User: The target is a HicB family protein.

Target sequence: MRDTAAVIHRNGQGSPDYVIVLTFEFSQESNQWVGLCLELGTSTFGDTLEQTRLELQEAVELQLNEVERLGYIEDYLAENHVRAVPIDAVTTSGFAVAGDIR

Starting nanobody, numbered sequentially: EVQLVESGGGLVQPGGSLRLSCAASGFTSDKARMAWFRQAPGKEREGVSGIFTEVGLPYYADSVKGRFTISSDNAKNTVYLQMNSLRPEDTAVYYCARATGTLLLNLFAETYYYWGKGTLVTVSS

Backbone model:
């Protein structure tokens, strides 16, 4: 099962400037759930789908925050072929960013 | 003191339209995810649509994409769901939900903290 997830990126002034578009994949293996962010390779697992979703969300946020703190975020996204969409392009067009990748 | 109040539900023919409203009160931040979930009798709650209110960024489940439009009026602390081309399978109680503290936009019910009591939508001839 795949879900689109989006992370709001903020510039140095704290204002949203672009959205990082990610793909989450969840699968049940033996007696547990596995969650994977395809673009970043981040994985988690848990006893339930709900727990695994929460843990994957947290892990991805921590990973992106760390890359941002180290000053690598734009290079990191480019190297992993992660789609980044400017905020004003999405809000101006009224684009939907979640549910599936358009 | 903190409340989400849905309104606009009702009975409508297939192919018809409804507009739901969710009025938020008692909250101190406009940096929130607001979303609509629905639950049909005997089924699990499912995500419908959400919006990141700071910039009005919408997101949708596949099942409603192209038929439903979510929007916000931050001056009124209100989120709207315009539902067009309604089908019998859209019949459900629709819940408004709110979350803060994460910028990861999703329709995972477990990531939403505040919930309204719901408004019933019935699509039937």
């Amino acid at each position: 099962m795949r879900d689109t997830a989006a992370v709001i990126h903020r510039n140095g002034q704290g204002s949203p400037d672009y959205v990082i578009v990610l793909t989450f994949e969840f699968s049940q293996e033996s007696n547990q759930w596995v969650g994977l962010c395809l673009e970043l390779g981040t994985s988690t697992f848990g006893d339930t789908l709900e727990q695994t979703r929460l843990e994957l969300q947290e892990a991805v946020e921590l990973q992106l925050n760390e890359v941002e703190r180290l000053g690598y975020i734009e290079d990191y996204l480019a190297e992993n072929h992660v789609r980044a969409v400017p905020i004003d392009a999405v809000t101006t067009s009224g684009f939907a960013v979640a549910g599936d990748i358009r | 003191e903190v409340q989400l109040v849905e309104s606009g539900g009702g009975l409508v023919q297939p192919g018809g339209s409804l507009r739901l409203s969710c009025a938020a009160s008692g909250f101190t931040s406009d940096k929130a995810r607001m979303a609509w979930f629905r639950q049909a009798p005997g089924k699990e709650r499912e995500g419908v649509s959400g919006i990141f209110t700071e910039v009005g960024l919408p997101y949708y489940a596949d099942s409603v994409k192209g038929r439903f439009t979510i929007s916000s009026d931050n001056a009124k602390n209100t989120v709207y769901l315009q539902m067009n081309s309604l089908r019998p399978e859209d019949t459900a109680v629709y819940y408004c939900a709110r979350a803060t503290g994460t910028l990861l936009l999703n329709l995972f019910a477990e990531t939403y903290y505040y919930w309204g009591k719901g408004t019933l939508v019935t699509v039937s001839s």

Reply: All structures and binding outcomes here are computed predictions, not measurements.

User: Does changing the nanobody's Phe52 to Ile and Thr111 to Arg bring about stronger binding?

Reply: No, predicted binding weakens sharply. Originally, Phe52 in CDR2 rests against target Ile8, while Thr111 in CDR3 grazes target Leu54 and Gln57. The mutant cannot be placed reliably, so contacts cannot show which substitution is responsible. The starting design remains the incumbent.

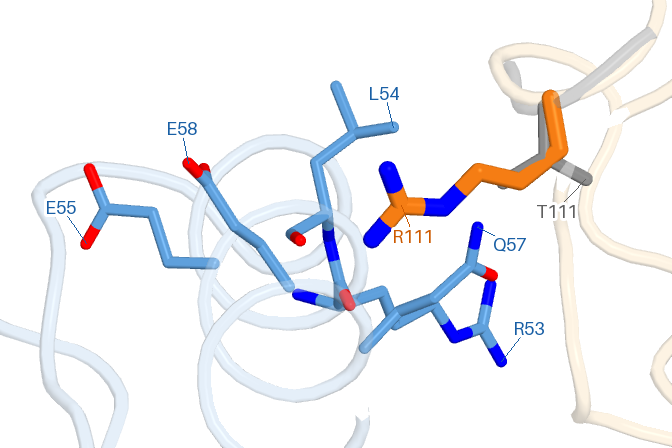
Thr111 to Arg, overlaid on the starting pose near target Leu54 and Gln57, with the old side chain gray, the new orange and target residues blue. Throughout, dashed lines are the polar contacts of just the one model drawn; the description keeps to bonds found in a majority of the models.

User: Would you keep or drop a mutant with Ala32 to Ser and Phe108 to Trp?

Reply: Keep it; predicted binding improves, making it the incumbent. In CDR3, Phe108 lies against target Asp3 and Arg53. The larger Trp retains both, reaches target Phe24 and Phe26, and hydrogen-bonds to Asp3, as its ring NH allows. Position 32 in CDR1 has no stable contact either way, so Trp is the likelier contributor, though it is not tested alone.

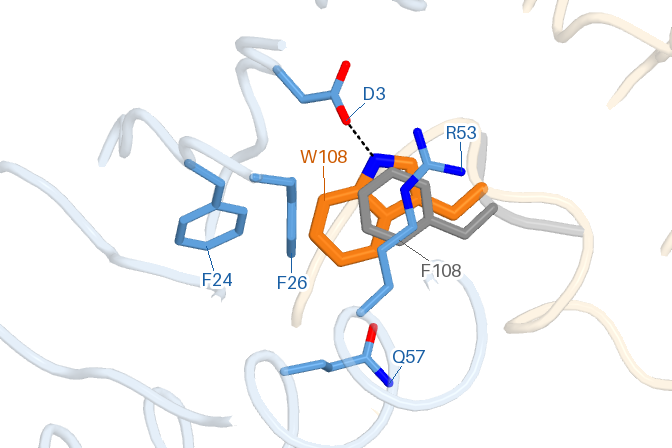
Phe108 to Trp, with target Asp3, Phe24, Phe26 and Arg53.

User: Should Gly56 to Asp and Tyr59 to Asn go into affinity maturation?

Reply: No; they are predicted to undermine binding. In CDR2, the Tyr59 ring covers target Phe95 and Val97, whereas the small, polar Asn only skims that area. Asp56 finds no lasting partner, where Gly brushed target Thr91. Lost hydrophobic packing is a plausible cause.

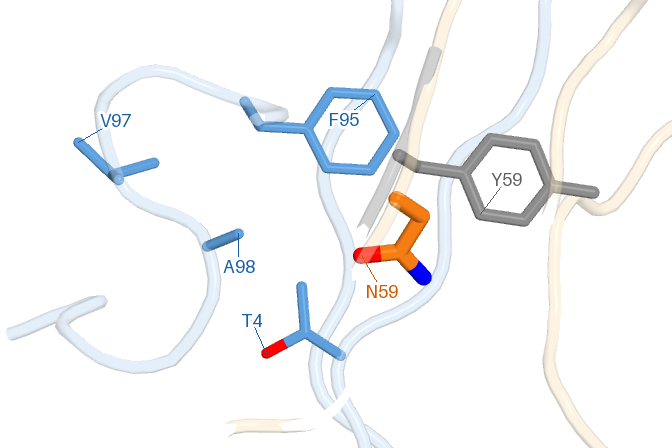
Tyr59 to Asn, with target Thr4, Phe95, Val97 and Ala98.

User: Are Leu103 to Asn and Leu104 to Val deleterious to binding?

Reply: No; this CDR3 pair is predicted to be advantageous and joins the incumbent. Asn103 preserves the backbone hydrogen bonds to target Ile8 and Glu61, adding packing against Ile8 and a hydrogen bond to target Arg10. Val104 stays on target Gln57, trades target Ala5 and Phe24 for Val7, and touches Glu61 instead of bonding to it. Valine's preference for extended backbones may suit this stretch alongside a target strand, but the two effects cannot be separated.

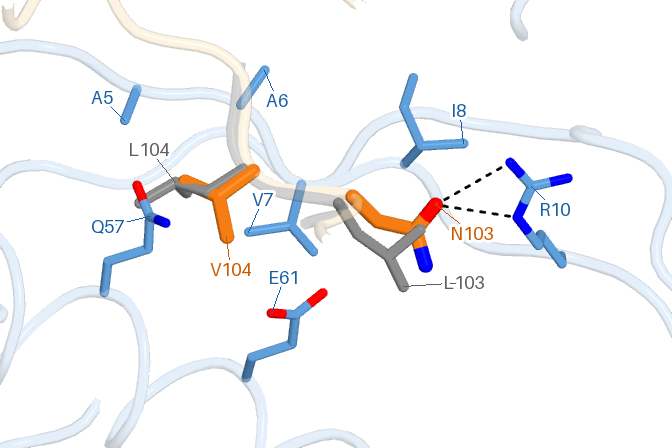
Leu103 to Asn and Leu104 to Val, with target Val7, Ile8, Arg10, Gln57 and Glu61.

User: Do Pro58 to Thr and Thr111 to Asn give stronger binding than the incumbent's?

Reply: No, modelled binding weakens. Pro58 in CDR2 nestles against target Thr91 and Gly94 and bonds to the backbone of target Phe95. Thr loses these contacts, and nanobody Tyr59 and Lys65 also leave Phe95. Asn111 exchanges packing against target Leu54 for a hydrogen bond to target Gln57. Proline's rigid ring may help keep the chains aligned.

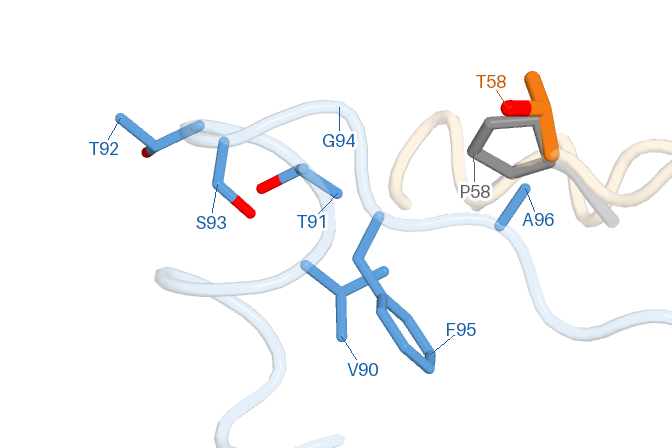
Pro58 to Thr, with target Thr91, Gly94 and Phe95.

User: Would you keep or drop Lys31 to Asp with Thr111 to Asn?

Reply: Either way; predicted binding hardly shifts, so the incumbent stays. Asp31 in CDR1 removes a positive charge near target Arg10 but gains no stable contact, and nanobody Asn103 loses its bond to Arg10. Asn111 again swaps target Leu54 for Gln57. Its tolerance here points toward Pro58 to Thr as the previous mutant's problem.

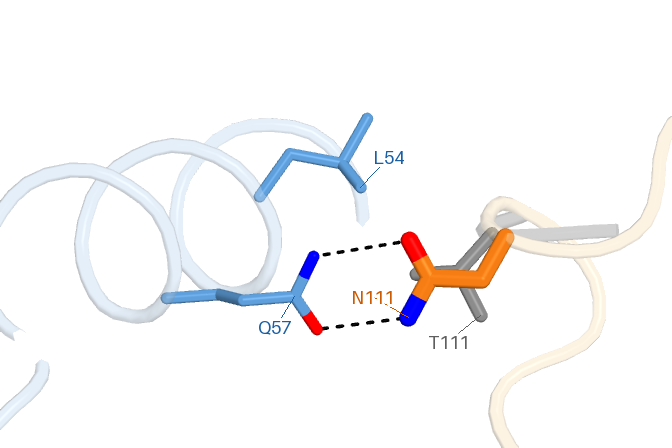
Thr111 to Asn, with target Leu54 and Gln57.

User: Should Tyr59 to Leu and Leu107 to Tyr go into affinity maturation?

Reply: No; they are expected to impair binding. Leu59 fails to reproduce the ring's contacts with target Phe95 and Val97, while Tyr107 in CDR3 loses leucine's contact with Val97. The backbone bonds from nanobody Pro58 and Tyr60 to Phe95 also disappear. Shape seems to matter here as well as hydrophobicity.

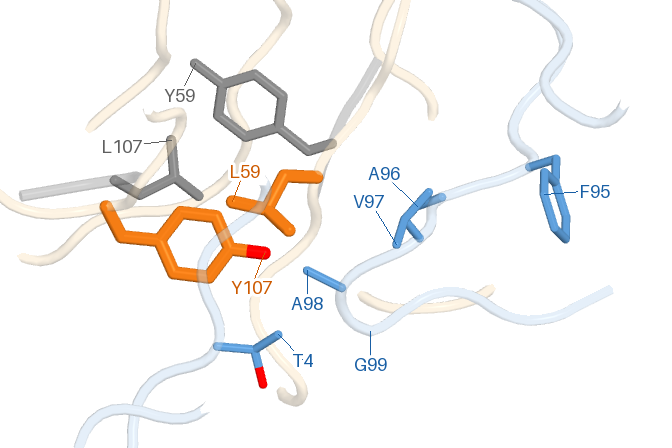
Tyr59 to Leu and Leu107 to Tyr, with target Phe95, Ala96 and Val97.

User: Are Glu54 to Asp and Asn106 to Leu deleterious?

Reply: Yes, they are predicted to be. Asp54 in CDR2 preserves the salt bridge to target Arg10 but, being shorter, misses target Pro16. Leu106 in CDR3 replaces a hydrogen bond to target Gln57 with packing against it and target Ala5. Either substitution could account for the decline.

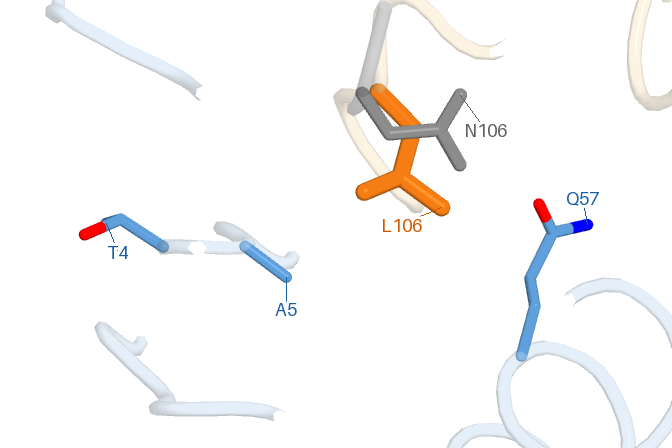
Asn106 to Leu, with target Thr4, Ala5 and Gln57.

User: Do Val104 to Pro and Leu105 to Tyr strengthen binding?

Reply: No, computed binding is far weaker, with no dependable placement. In the incumbent, Val104 touches target Val7, Gln57 and Glu61, while Leu105 pairs with the backbone of target Ala6 and fits among target Ala6, Ile8 and Phe95. Proline could distort this pairing and tyrosine could crowd the site, but both ideas are conjecture.

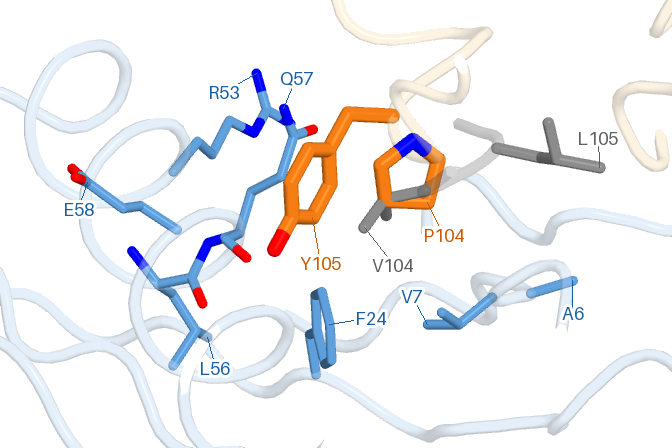
Val104 to Pro and Leu105 to Tyr, overlaid on the incumbent's pose near target Ala6, Val7, Phe24 and Gln57.

User: Would you keep or drop Glu54 to Val with Pro58 to His?

Reply: Drop it; predicted binding suffers badly. Uncharged Val54 loses both the salt bridge to target Arg10 and the contact with target Pro16. His58 retains only target Gly94, and nanobody Tyr60 loses its backbone bonds to target Phe95 and Val97. Nanobody Asp30 picks up a salt bridge to Arg10, apparently too little to compensate.

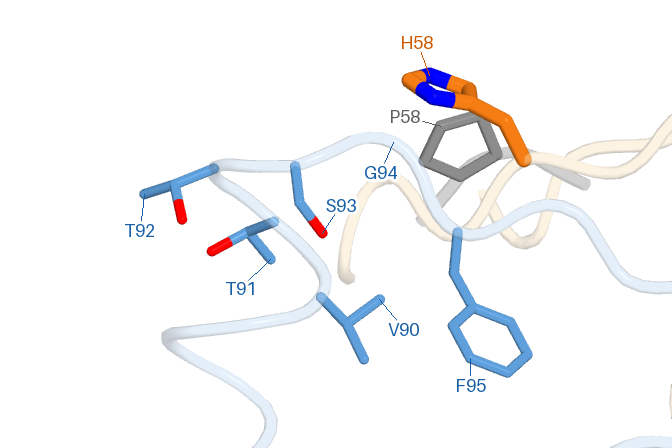
Pro58 to His, with target Thr91, Gly94 and Phe95.

User: Should Phe52 to Val and Asn106 to Thr go into affinity maturation?

Reply: They are optional; predicted binding is about the same, and the incumbent stays. Val52 still reaches target Ile8, so a ring seems unnecessary there. Thr106 gives up the hydrogen bond to target Gln57, and nanobody Trp108 lets go of target Asp3, suggesting neither interaction is essential.

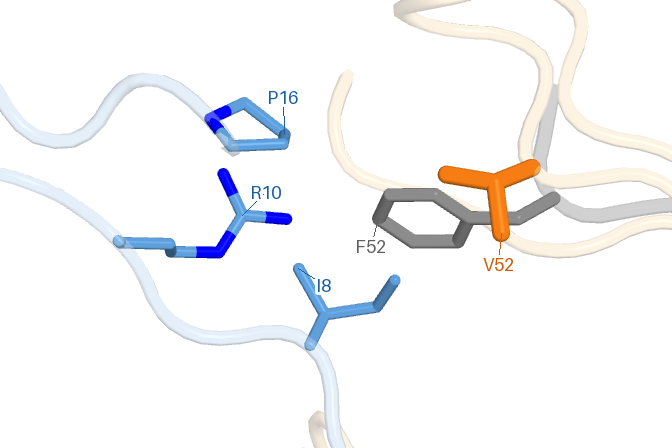
Phe52 to Val, with target Ile8, Arg10 and Pro16.

User: Are Val55 to His and Pro58 to Ile deleterious?

Reply: Yes, modelled binding declines. His55 in CDR2 keeps target Ile87 and gains a hydrogen bond to target Asp88, but leaves target Pro16. Ile58 retains the backbone bond to target Phe95 yet loses target Thr91, and nanobody framework residues Asp62 and Lys65 lose their packing. One new polar bond may not repay that looser fit.

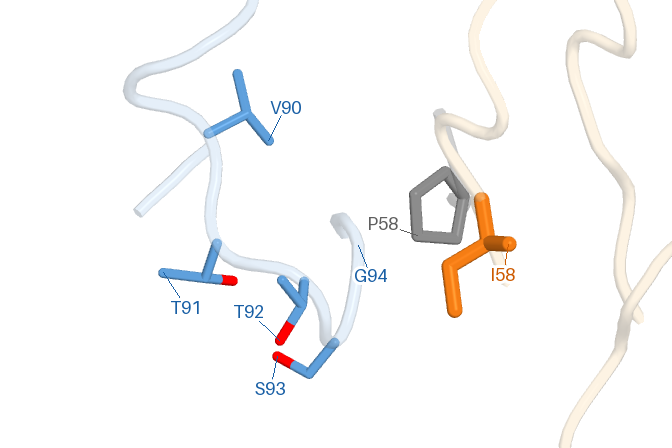
Pro58 to Ile, with target Val90, Thr91 and Gly94.

User: Do Asn106 to Arg and Thr111 to Ala bring about stronger binding?

Reply: No, predicted binding weakens. Arg106 loses the hydrogen bond to target Gln57, and Ala111 scarcely reaches target Leu54, where Thr made firm contact. Other mutants tolerate each loss, so the cause may be their combination, or arginine's bulk and charge.

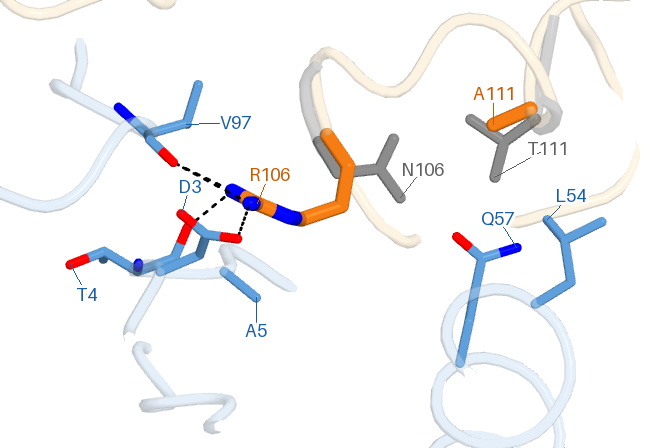
Asn106 to Arg and Thr111 to Ala, with target Leu54, Gln57 and Val97.

User: Would you keep or drop Asn103 to Gly with Leu105 to Asn?

Reply: Drop it; predicted binding suffers greatly, and no reliable arrangement emerges. In the incumbent, these residues pair with the target backbone at Ile8 and Ala6, and both lean on Ile8. Flexible glycine may loosen that pairing, while Asn105 would put a polar amide in a hydrophobic site.

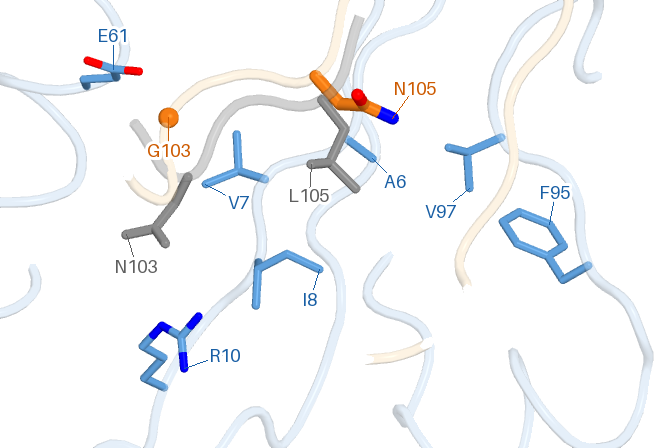
Asn103 to Gly and Leu105 to Asn, with target Ala6, Ile8, Arg10 and Phe95.

User: Should Gly56 to Leu and Trp108 to Tyr go into affinity maturation?

Reply: They are optional; computed binding seems unaffected, and the incumbent stays. Leu56, like Gly, only brushes target Thr91. Tyr108 loses target Phe24 and Phe26 but keeps target Arg53 and the hydrogen bond to target Asp3. Another aromatic with a polar group seems adequate.

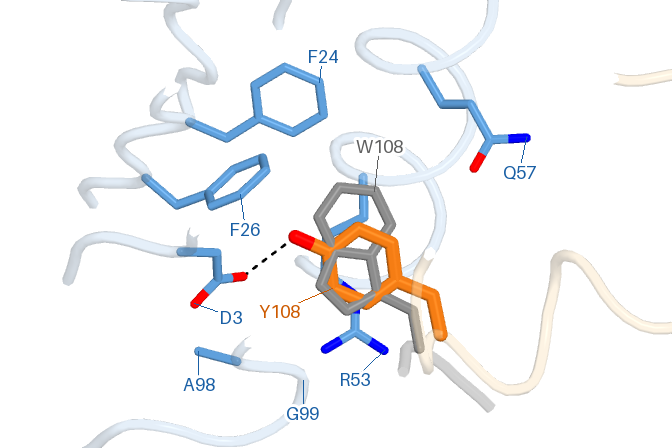
Trp108 to Tyr, with target Asp3, Phe24, Phe26 and Arg53.

User: Are Thr102 to Asn and Leu105 to Ala deleterious?

Reply: Yes, they are predicted to harm binding. Asn102 in CDR3 loses threonine's hydrogen bond to target Glu61. Ala105 still pairs with target Ala6 but is too short to reach target Ile8 and Phe95. Both losses may contribute.

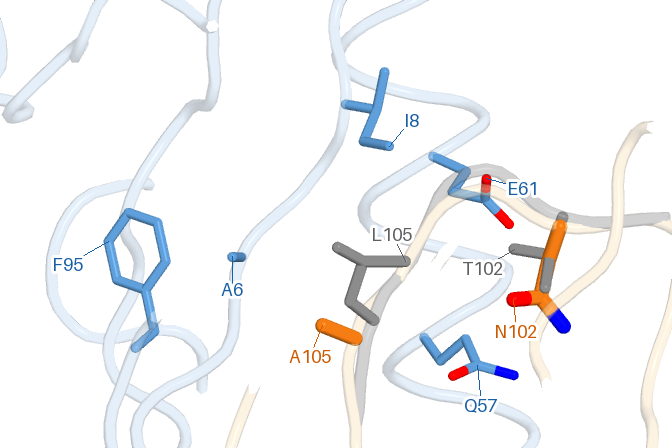
Thr102 to Asn and Leu105 to Ala, with target Ala6, Ile8, Glu61 and Phe95.

User: Do Val55 to Ile and Leu105 to Asn give stronger binding than the incumbent's?

Reply: No, modelled binding is much weaker. Ile55 keeps target Pro16 and Ile87 and adds target Ile8. Asn105 holds the backbone bond to target Ala6 but loses target Ile8 and Phe95. That makes Asn105 the likelier cause: it approaches leucine in size but lacks its hydrophobic surface.

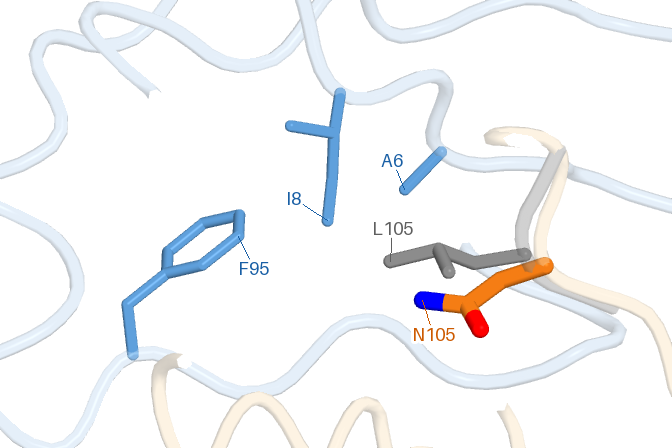
Leu105 to Asn, with target Ala6, Ile8 and Phe95.

User: Would you keep or drop Leu57 to Pro with Asn106 to His?

Reply: Drop it; predicted binding falls steeply. In the incumbent, Leu57 in CDR2 sits against target Val90 and Phe95, and Asn106 bonds to target Gln57. Proline might bend CDR2 out of shape, but the mutant's placement is too uncertain for contacts to explain the result.

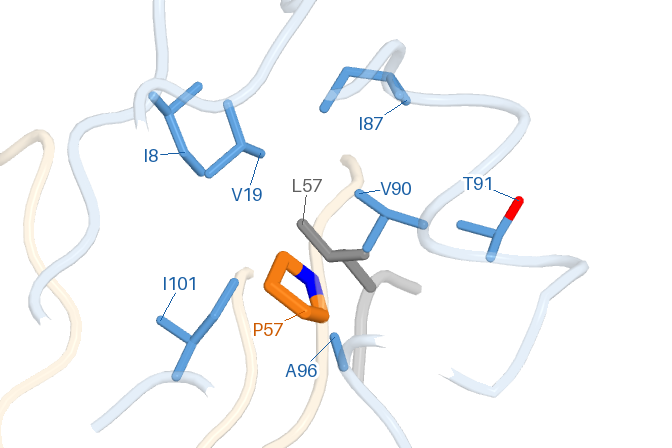
Leu57 to Pro, with target Val19, Ile87, Val90 and Thr91.

User: Which design comes out best?

Reply: The incumbent carrying Ala32 to Ser, Leu103 to Asn, Leu104 to Val and Phe108 to Trp. It is predicted to bind far better than the start, with a confidently modelled interface.

Its sequence: EVQLVESGGGLVQPGGSLRLSCAASGFTSDKSRMAWFRQAPGKEREGVSGIFTEVGLPYYADSVKGRFTISSDNAKNTVYLQMNSLRPEDTAVYYCARATGTNVLNLWAETYYYWGKGTLVTVSS

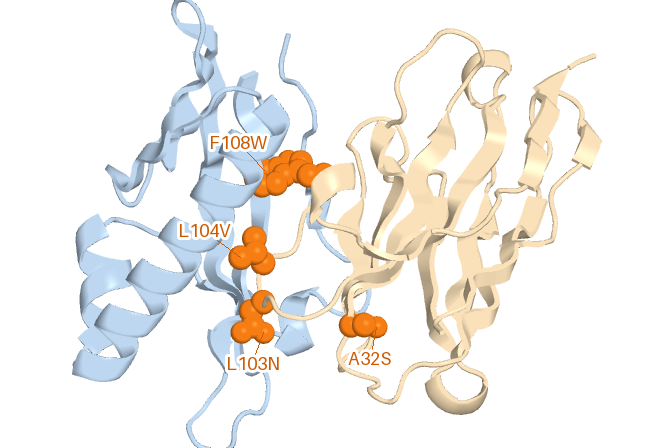
The final complex, with the target pale blue, the nanobody pale orange and side chains that differ from the start as orange spheres.

User: What does this target want from a binder?

Reply: The predictions favor backbone pairing with two target strands, supported by hydrophobic side chains. Because substitutions come in pairs, individual preferences are inferences.

In CDR3, Asn103 and Leu105 pair with target Ile8 and Ala6, with compact Val104 between them. Position 105 appears to need a leucine-like side chain bridging target Ile8 and Phe95. Thr102 supplies a hydrogen bond to target Glu61, and position 108 suits Trp or Tyr beside target Asp3 and Arg53.

Around CDR2, Pro58 and Tyr60 pair with the target strand from Phe95 to Val97, backed by Leu57, aromatic Tyr59 and CDR3's Leu107. Glu54 has the charge and length to engage target Arg10 and Pro16, while hydrophobic Val55 meets target Pro16 and Ile87.

The predictions argue against replacing nanobody Pro58 or Tyr59, shortening or neutralizing Glu54, introducing proline at 57 or 104, enlarging 106, or putting a small, polar or bulky aromatic side chain at 105.